Designing an antibody Fv against molluscan LAMTOR5

The starting design is an antibody Fv modelled against a molluscan late endosomal/lysosomal adaptor and MAPK and MTOR activator 5 (LAMTOR5).

Starting design: VH: EVQLVQSGAEVKKPGSSVKVSCKASGGNFRNFIISWVRQAPGQGLEWMGAILASDGTTNYAQKFQGRVTITADESTSTAYMELSSLRSEDTAVYYCARLTLAGFTLDYWGQGTLVTVSS VL: NFMLTQPHSVSESPGKTVTISCTRSSGDISDYLVQWYQQRPGSAPTTVIYENYRRPSGVPDRFSGSIDSSSNSASLTISGLKTEDEADYYCQSYEGSRVNLVFGGGTKLTVL

Target: MERQLEKHLEETCRVPGISGALCADNNGLCLAARGCKPELAGHVASIAQQASQLHPNASTTPVICIESEGGSVLIKSENDVTMAMFKTPL

In silico complex, binder last:
């Protein structure tokens, strides 16, 4: 499972503009990471958990986008796994 | 398998310009970021800049800003680096390499192009 | 604005282990990723380590990378040293949120 997940993240990071990706469980454990620090997993999971509290009755989890001058982060949780994608401008 | 093949060696006079080509094969060139790195004789590697082939977006190292122009031609899968106002200090081997933004890694390199600047 | 400092040269006998250091002058090295390139005489560089410790396909497992936060350095370790490992080695990292690649000064590895 983790080898297939790392291969998936590797393929994701080949998309233009993607500089990293990671996958975390509900406890903030990093399940896989490419192009970024695995230690970010706790922050990613925590952000996703707190964002879900804004709309507790929603049928789907939110997509979270954090934009800054140096790039952006997209975060979404599904099936007790939280994914983050990091984008960096050239 | 990705391959980058560069144009042949050049001899130039001070004050002129050189344009080195880098032809890519074995992938979708639109998705490539082509970086240029030079190495003066007996010296280390020095990053010059890069281009995203799909939209022509460039980023140049500050040292070369104003003298370097990096371009890409999707129809021929070729990137180019032009360096103007050449000086003897610009004598170097010039490499193209594919940049992956994951970790900012140069994963495939061209064979290098020797540019000699002499009077 | 930072530098990566490597020893100018290292030497060791075949079969032994060598470690090449790469020290970052500013910023915490553990906040970034480090690559290592091998360059044999007359040849283009090739990647032997990326993302601190990962090996490309075809690079033998006797090549390994590591990070030491206390000394703010990365290291390339080559065990079971072979004469074919004789080459120049460059570390590379980046700074800021935009692409800006910085190479170390390079280390000449001599095997004998």
């Amino acid at each position: 499972m983790e080898r297939q997940l790392e291969k998936h993240l590797e393929e994701t990071c080949r998309v233009p503009g993607i500089s990293g990706a990671l996958c975390a469980d509900n406890n903030g454990l990093c399940l896989a990471a490419r192009g970024c620090k695995p230690e970010l997993a706790g922050h990613v999971a925590s952000i996703a958990q707190q964002a879900s509290q804004l709309h507790p009755n929603a049928s789907t989890t939110p997509v979270i986008c954090i934009e800054s001058e140096g790039g952006s982060v997209l975060i979404k949780s599904e099936n007790d796994v939280t994914m983050a994608m990091f984008k960096t401008p050239l | 398998e990705v391959q980058l093949v560069q144009s042949g060696a050049e001899v130039k006079k001070p004050g002129s310009s050189v344009k080195v080509s880098c032809k890519a094969s074995g992938g979708n060139f639109r998705n490539f970021i082509i970086s240029w790195v030079r190495q003066a004789p007996g010296q280390g590697l020095e990053w010059m800049g890069a281009i995203l082939a799909s939209d022509g977006t460039t980023n140049y190292a500050q040292k070369f800003q104003g003298r370097v122009t990096i371009t890409a031609d999707e129809s021929t899968s070729t990137a180019y680096m032009e360096l103007s106002s050449l000086r003897s200090e610009d004598t170097a081997v010039y490499y193209c390499a594919r940049l992956t933004l994951a970790g900012f890694t140069l994963d495939y390199w061209g064979q290098g192009t020797l540019v000699t600047v002499s009077s | 604005n930072f530098m990566l400092t490597q020893p100018h040269s290292v030497s060791e006998s075949p079969g032994k282990t060598v470690t090449i250091s790469c020290t970052r002058s500013s910023g915490d090295i553990s906040d970034y990723l480090v690559q290592w390139y091998q360059q044999r005489p007359g040849s283009a560089p090739t990647t032997v380590i990326y993302e601190n410790y990962r090996r490309p396909s075809g690079v033998p497992d006797r090549f390994s990378g590591s990070i030491d936060s206390s000394s703010n350095s990365a290291s390339l370790t080559i065990s079971g040293l072979k004469t074919e490992d004789e080459a120049d080695y460059y570390c590379q990292s980046y700074e800021g949120s935009r692409v800006n690649l910085v190479f170390g000064g390079g280390t000449k590895l001599t095997v004998l």

All structures and binding effects here are computed, not measured. Numbering is sequential along each chain; H: and L: mark the binder's heavy and light chains, and target residues have no prefix.

CDR-H3 rests on C13, G17, S19 and T88, while residues from both chains gather around the target's last residue, L90. The light chain supplies the salt bridges, pairing L:D31 with K37, L:E51 with R34 and L:R54 with E6. Each candidate is built from and compared with the incumbent, the best design so far.

1. Is the combined effect of L:S30A, L:E51D and L:V99A on predicted affinity positive, negative or null? Strongly negative. In the incumbent, L:S30 grazes K37, L:E51 pairs with R34 and hydrogen-bonds to the G35 backbone, and L:V99 rests against L90. Shorter side chains may fall out of reach, but the candidate cannot be placed reliably, and no single substitution can be blamed.

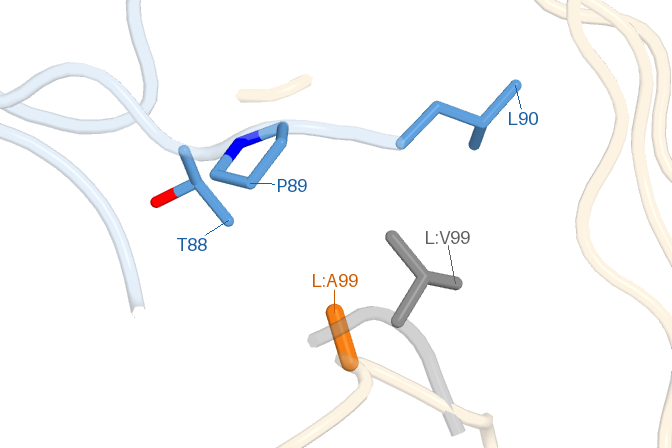
L:V99A overlaid on the starting pose near T88, P89 and L90, with the old side chain gray, the new one orange and target residues blue. These views use one predicted model apiece and draw its polar contacts as dashes; the text counts only contacts that most of the models share.

2. Is the H:L101N candidate predicted to bind more strongly than the incumbent? Yes, and it takes over. Leucine lies against G17 and S19, whereas asparagine hydrogen-bonds to the backbone of C13, R14 and V15. Nearby, H:F104 gains contact with S19. An amide in CDR-H3 probably suits this spot because backbone groups become available where a target helix gives way to a loop.

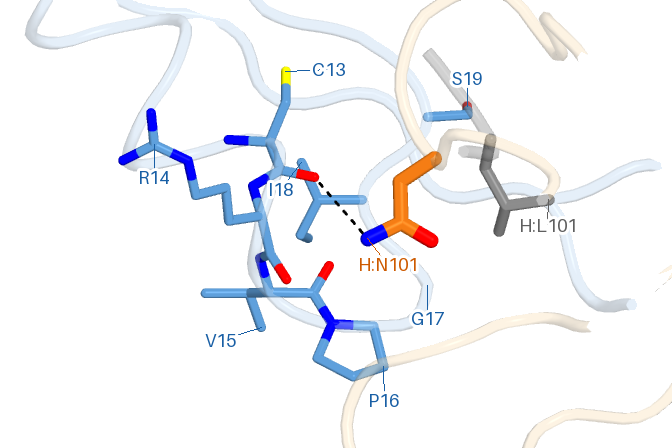
H:L101N beside the target stretch from C13 to S19.

3. What does H:F104G do to the modelled strength of the complex? It weakens it greatly. The phenylalanine ring in CDR-H3 covers S19 and T88, and with glycine no dependable binding arrangement emerges. Losing that surface, and perhaps loosening the loop, are plausible causes.

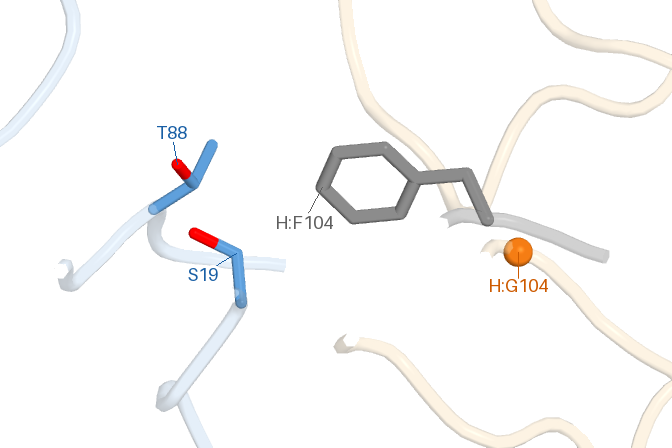
H:F104G with target residues S19 and T88.

4. Is the L:S30G candidate likely to gain or lose affinity? Neither; affinity is predicted to hold, and the incumbent stays. Serine and glycine both only brush K37, which suggests that this CDR-L1 hydroxyl contributes little.

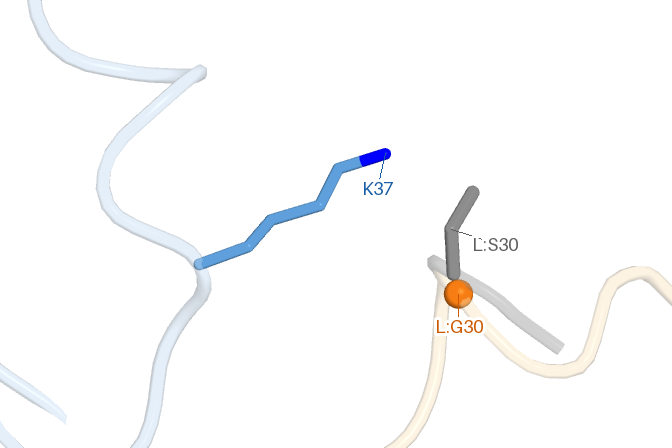
L:S30G near target residue K37.

5. Does predicted binding survive L:R98E intact? No, it weakens. The CDR-L3 arginine hydrogen-bonds to the L90 backbone, while glutamate finds no lasting partner. A carboxylate cannot replace arginine as a hydrogen-bond donor, which may explain the loss.

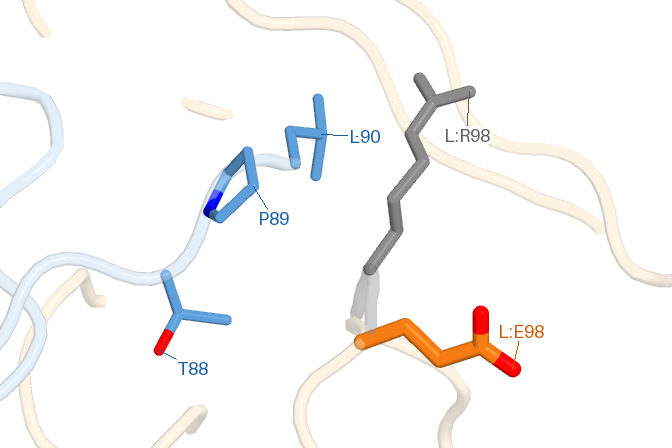
L:R98E with target residues T88, P89 and L90.

6. After H:T100F, H:N101Q and L:D31E, how well is the Fv expected to bind? Better than before, and all three carry forward. Threonine has no stable contact, but H:F100 lies against E10, C13 and R14 on the helix. The longer amide of H:Q101 keeps the backbone bonds to C13 and V15, trades R14 for G17 and I18, and nestles along P16 to S19. L:E31 retains the K37 salt bridge and adds packing. These gains apparently outweigh a new like-charge approach between H:R98 and R14, though their separate contributions are unknown.

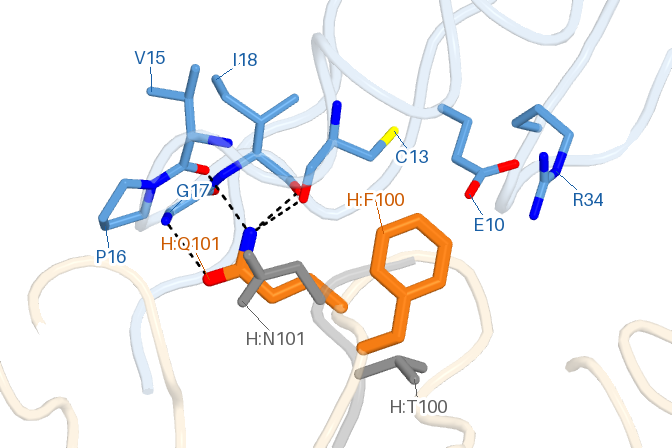
H:N101Q and H:T100F among target residues including E10, C13 and V15 to I18.

7. Is the computed effect of L:R54Y on affinity positive, negative or null? Negative. The CDR-L2 arginine forms a salt bridge with E6 and a hydrogen bond to the A33 backbone, and tyrosine keeps neither. Those interactions seem worth more than relief from the nearby positive charge of R34.

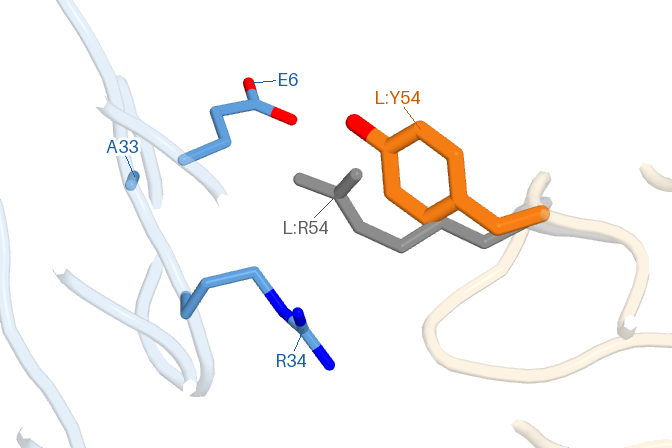
L:R54Y with target residues E6, A33 and R34.

8. Is the L:N52D candidate a stronger predicted binder than the incumbent? Yes, and it becomes the new incumbent. Asparagine makes no persistent contact from this CDR-L2 position, whereas aspartate forms a salt bridge with K37. That lysine gives up its bridge to L:E31 but gains a hydrogen bond to the L:Y32 backbone and contact with L:L33. The new charge partner probably seats it more snugly.

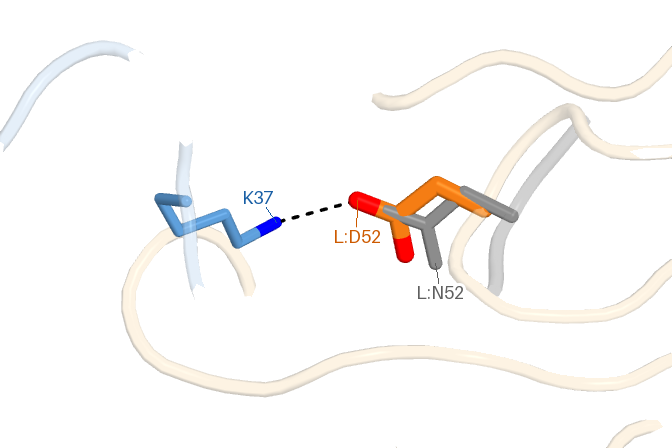
L:N52D with target residue K37.

9. What does L:Y32F do to the predicted strength of the complex? Nothing notable, so tyrosine stays. This CDR-L1 residue bonds to K37 through its backbone, which phenylalanine also does. L:L33 picks up contact with C36, without evident benefit.

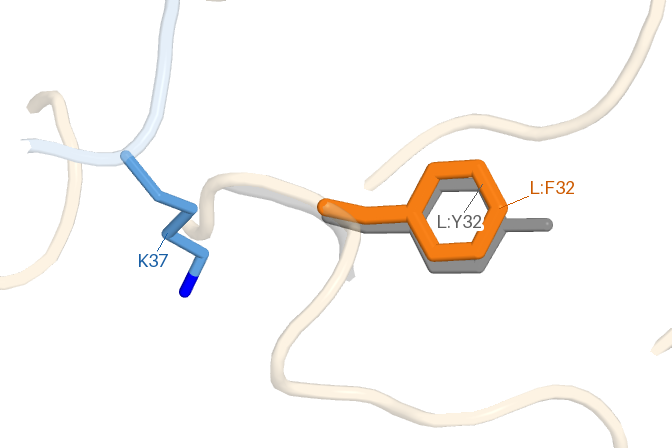
L:Y32F beside target residue K37.

10. Should we expect L:Y32W to raise or lower affinity? Neither; the prediction is about level, and the incumbent remains. The backbone bond to K37 again persists, suggesting that the choice among aromatic rings matters little here.

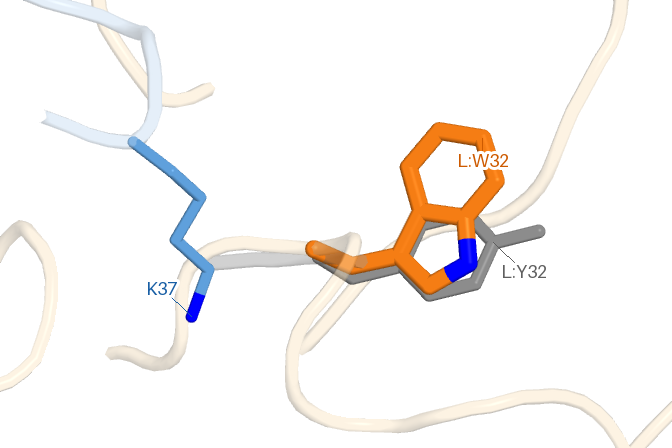
L:Y32W beside target residue K37.

11. Does modelled binding come through H:A102I intact? No, it weakens. Isoleucine keeps alanine's contact with C13 and reaches R34. Backbone hydrogen bonds also appear between H:G103 and S19 and between L:V99 and P89, and L:L33 meets C36. However, H:F100 loses C13 and R14, and H:Q101 loses P16. The branched side chain may push its CDR-H3 neighbours out of more valuable positions.

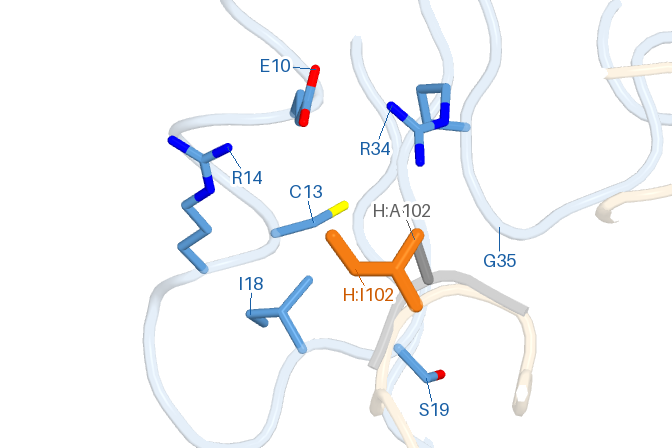
H:A102I amid target residues including C13, R14, S19 and R34.

12. After L:S30E, L:L33Q and L:R54D, how well is the Fv predicted to bind? Far less well. L:E30 gains a backbone hydrogen bond to K37, which serine only skims, but L:Q33 loses leucine's contact with K37 while keeping G35. L:D54 gives up E6 and A33. Elsewhere, the heavy chain gains contacts at S19 and R34 and sheds others at P16 and L90. Candidate 7 suggests that losing the arginine contributes, and an acid might also repel E6, but the three effects cannot be separated.

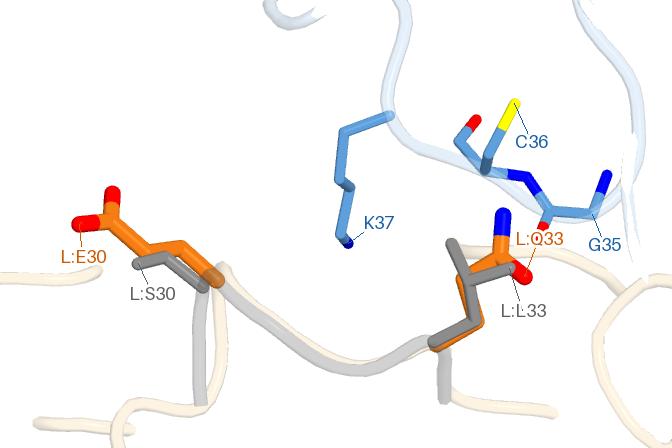
L:L33Q and L:S30E with target residues G35, C36 and K37.

13. Is the effect of L:L33Y on predicted affinity positive, negative or null? Strongly negative. Tyrosine keeps leucine's contacts with G35 and K37 and adds a hydrogen bond to the C36 backbone, while H:Q101 gains contact with S19. However, L:E51 loses its bond to the G35 backbone. The larger ring may crowd this loop, although the contacts alone do not explain so large a drop.

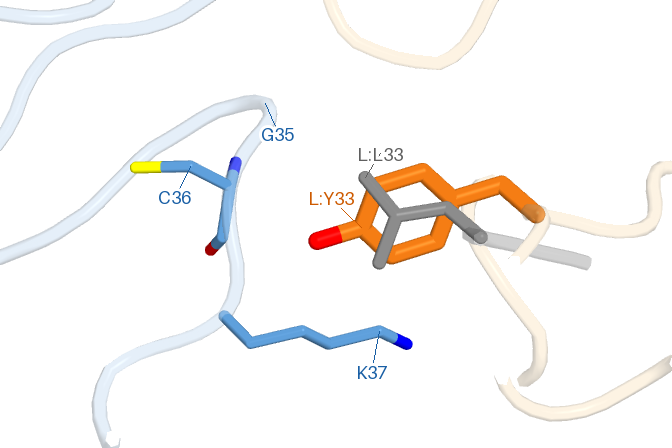
L:L33Y with target residues G35, C36 and K37.

14. Is a candidate with H:A102W, L:L33N and L:Y50E expected to bind more strongly than the incumbent? No, far more weakly. Beforehand, H:A102 touches C13, L:L33 lies against G35 and K37, and the framework residue L:Y50 hardly reaches R34. Afterwards, the placement is too uncertain to assign contacts. Bulk at H:102 is a reasonable suspect, given candidate 11, but either light-chain substitution could also matter.

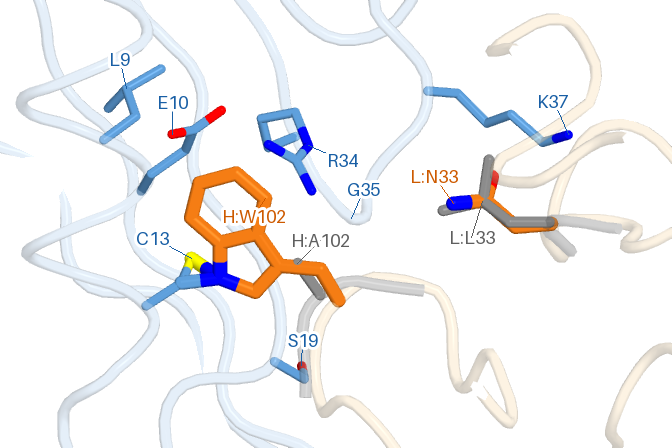
H:A102W and L:L33N with target residues including C13, R34, G35 and K37.

15. What does L:E31K do to the computed strength of the complex? Very little, and glutamate is retained. With K37 now paired to L:D52, either side chain at L:31 makes only glancing contact, which probably explains why even a charge reversal is tolerated.

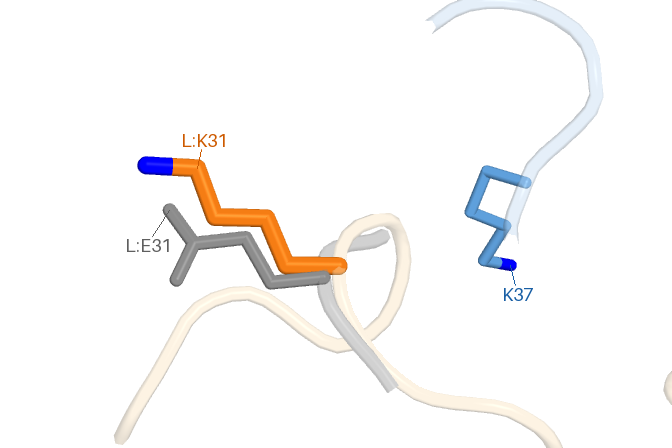
L:E31K near target residue K37.

16. Is the H:L52W candidate likely to gain or lose affinity? It is predicted to lose affinity. The CDR-H2 leucine sits at the fringe of P16 and L90. Tryptophan settles against L90, but H:I33 and H:N59 lose their hold on that residue, and H:Q101 loses P16. The large ring seems to displace more useful packing than it supplies.

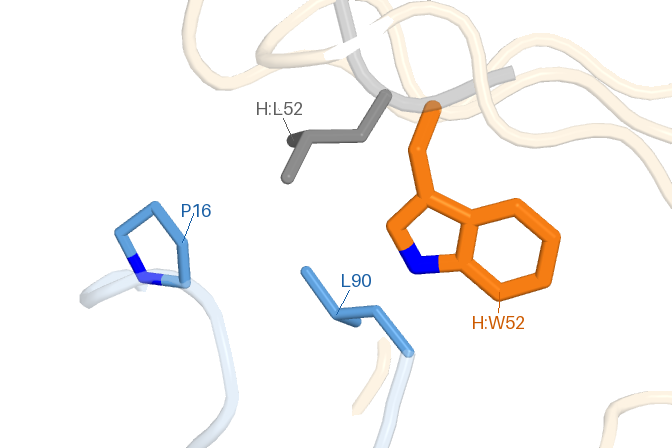
H:L52W with target residues P16 and L90.

The best design overall is candidate 8, which differs from the start by H:T100F, H:L101Q, L:D31E and L:N52D. It is predicted to bind far better than the starting design, with moderate confidence in the modelled interface.

Final design: VH: EVQLVQSGAEVKKPGSSVKVSCKASGGNFRNFIISWVRQAPGQGLEWMGAILASDGTTNYAQKFQGRVTITADESTSTAYMELSSLRSEDTAVYYCARLFQAGFTLDYWGQGTLVTVSS VL: NFMLTQPHSVSESPGKTVTISCTRSSGDISEYLVQWYQQRPGSAPTTVIYEDYRRPSGVPDRFSGSIDSSSNSASLTISGLKTEDEADYYCQSYEGSRVNLVFGGGTKLTVL

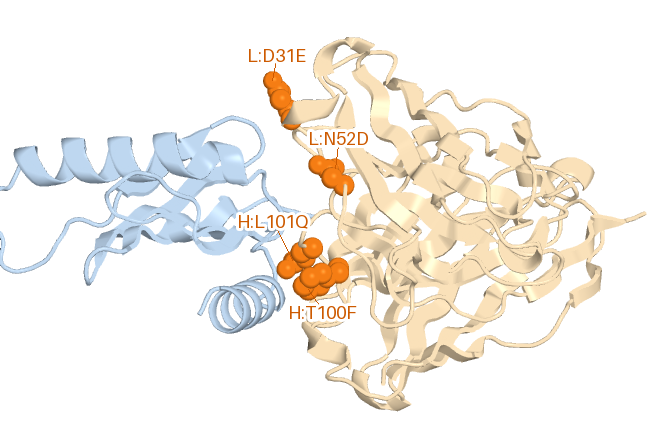
The final complex, with the target pale blue, the binder pale orange and side chains that differ from the start as orange spheres.

So what does this target want from a binder? Along E10 to S19, the predictions favor an amide at H:101 that can bond to the target backbone, with the best result coming from glutamine alongside phenylalanine at H:100. They also favor a small residue at H:102 and keeping the ring of H:F104 over S19 and T88.

On the light chain, they favor complementary charges: arginine at L:54 for E6, aspartate at L:52 for K37 and, though it is never varied alone, glutamate at L:51 for R34. Leucine suits L:33 beside G35 and K37, and arginine is preferred to glutamate at L:98, although its bond to L90 is absent from the final model. L90 itself is held by H:I33, H:N59 and L:V99.

Positions L:30 to L:32 tolerate the single substitutions tried. The changes to avoid, by these predictions, are stripping away H:F104 or L:R54 and adding bulk at H:52, H:102 or L:33, where a new contact comes at the expense of a neighbour's.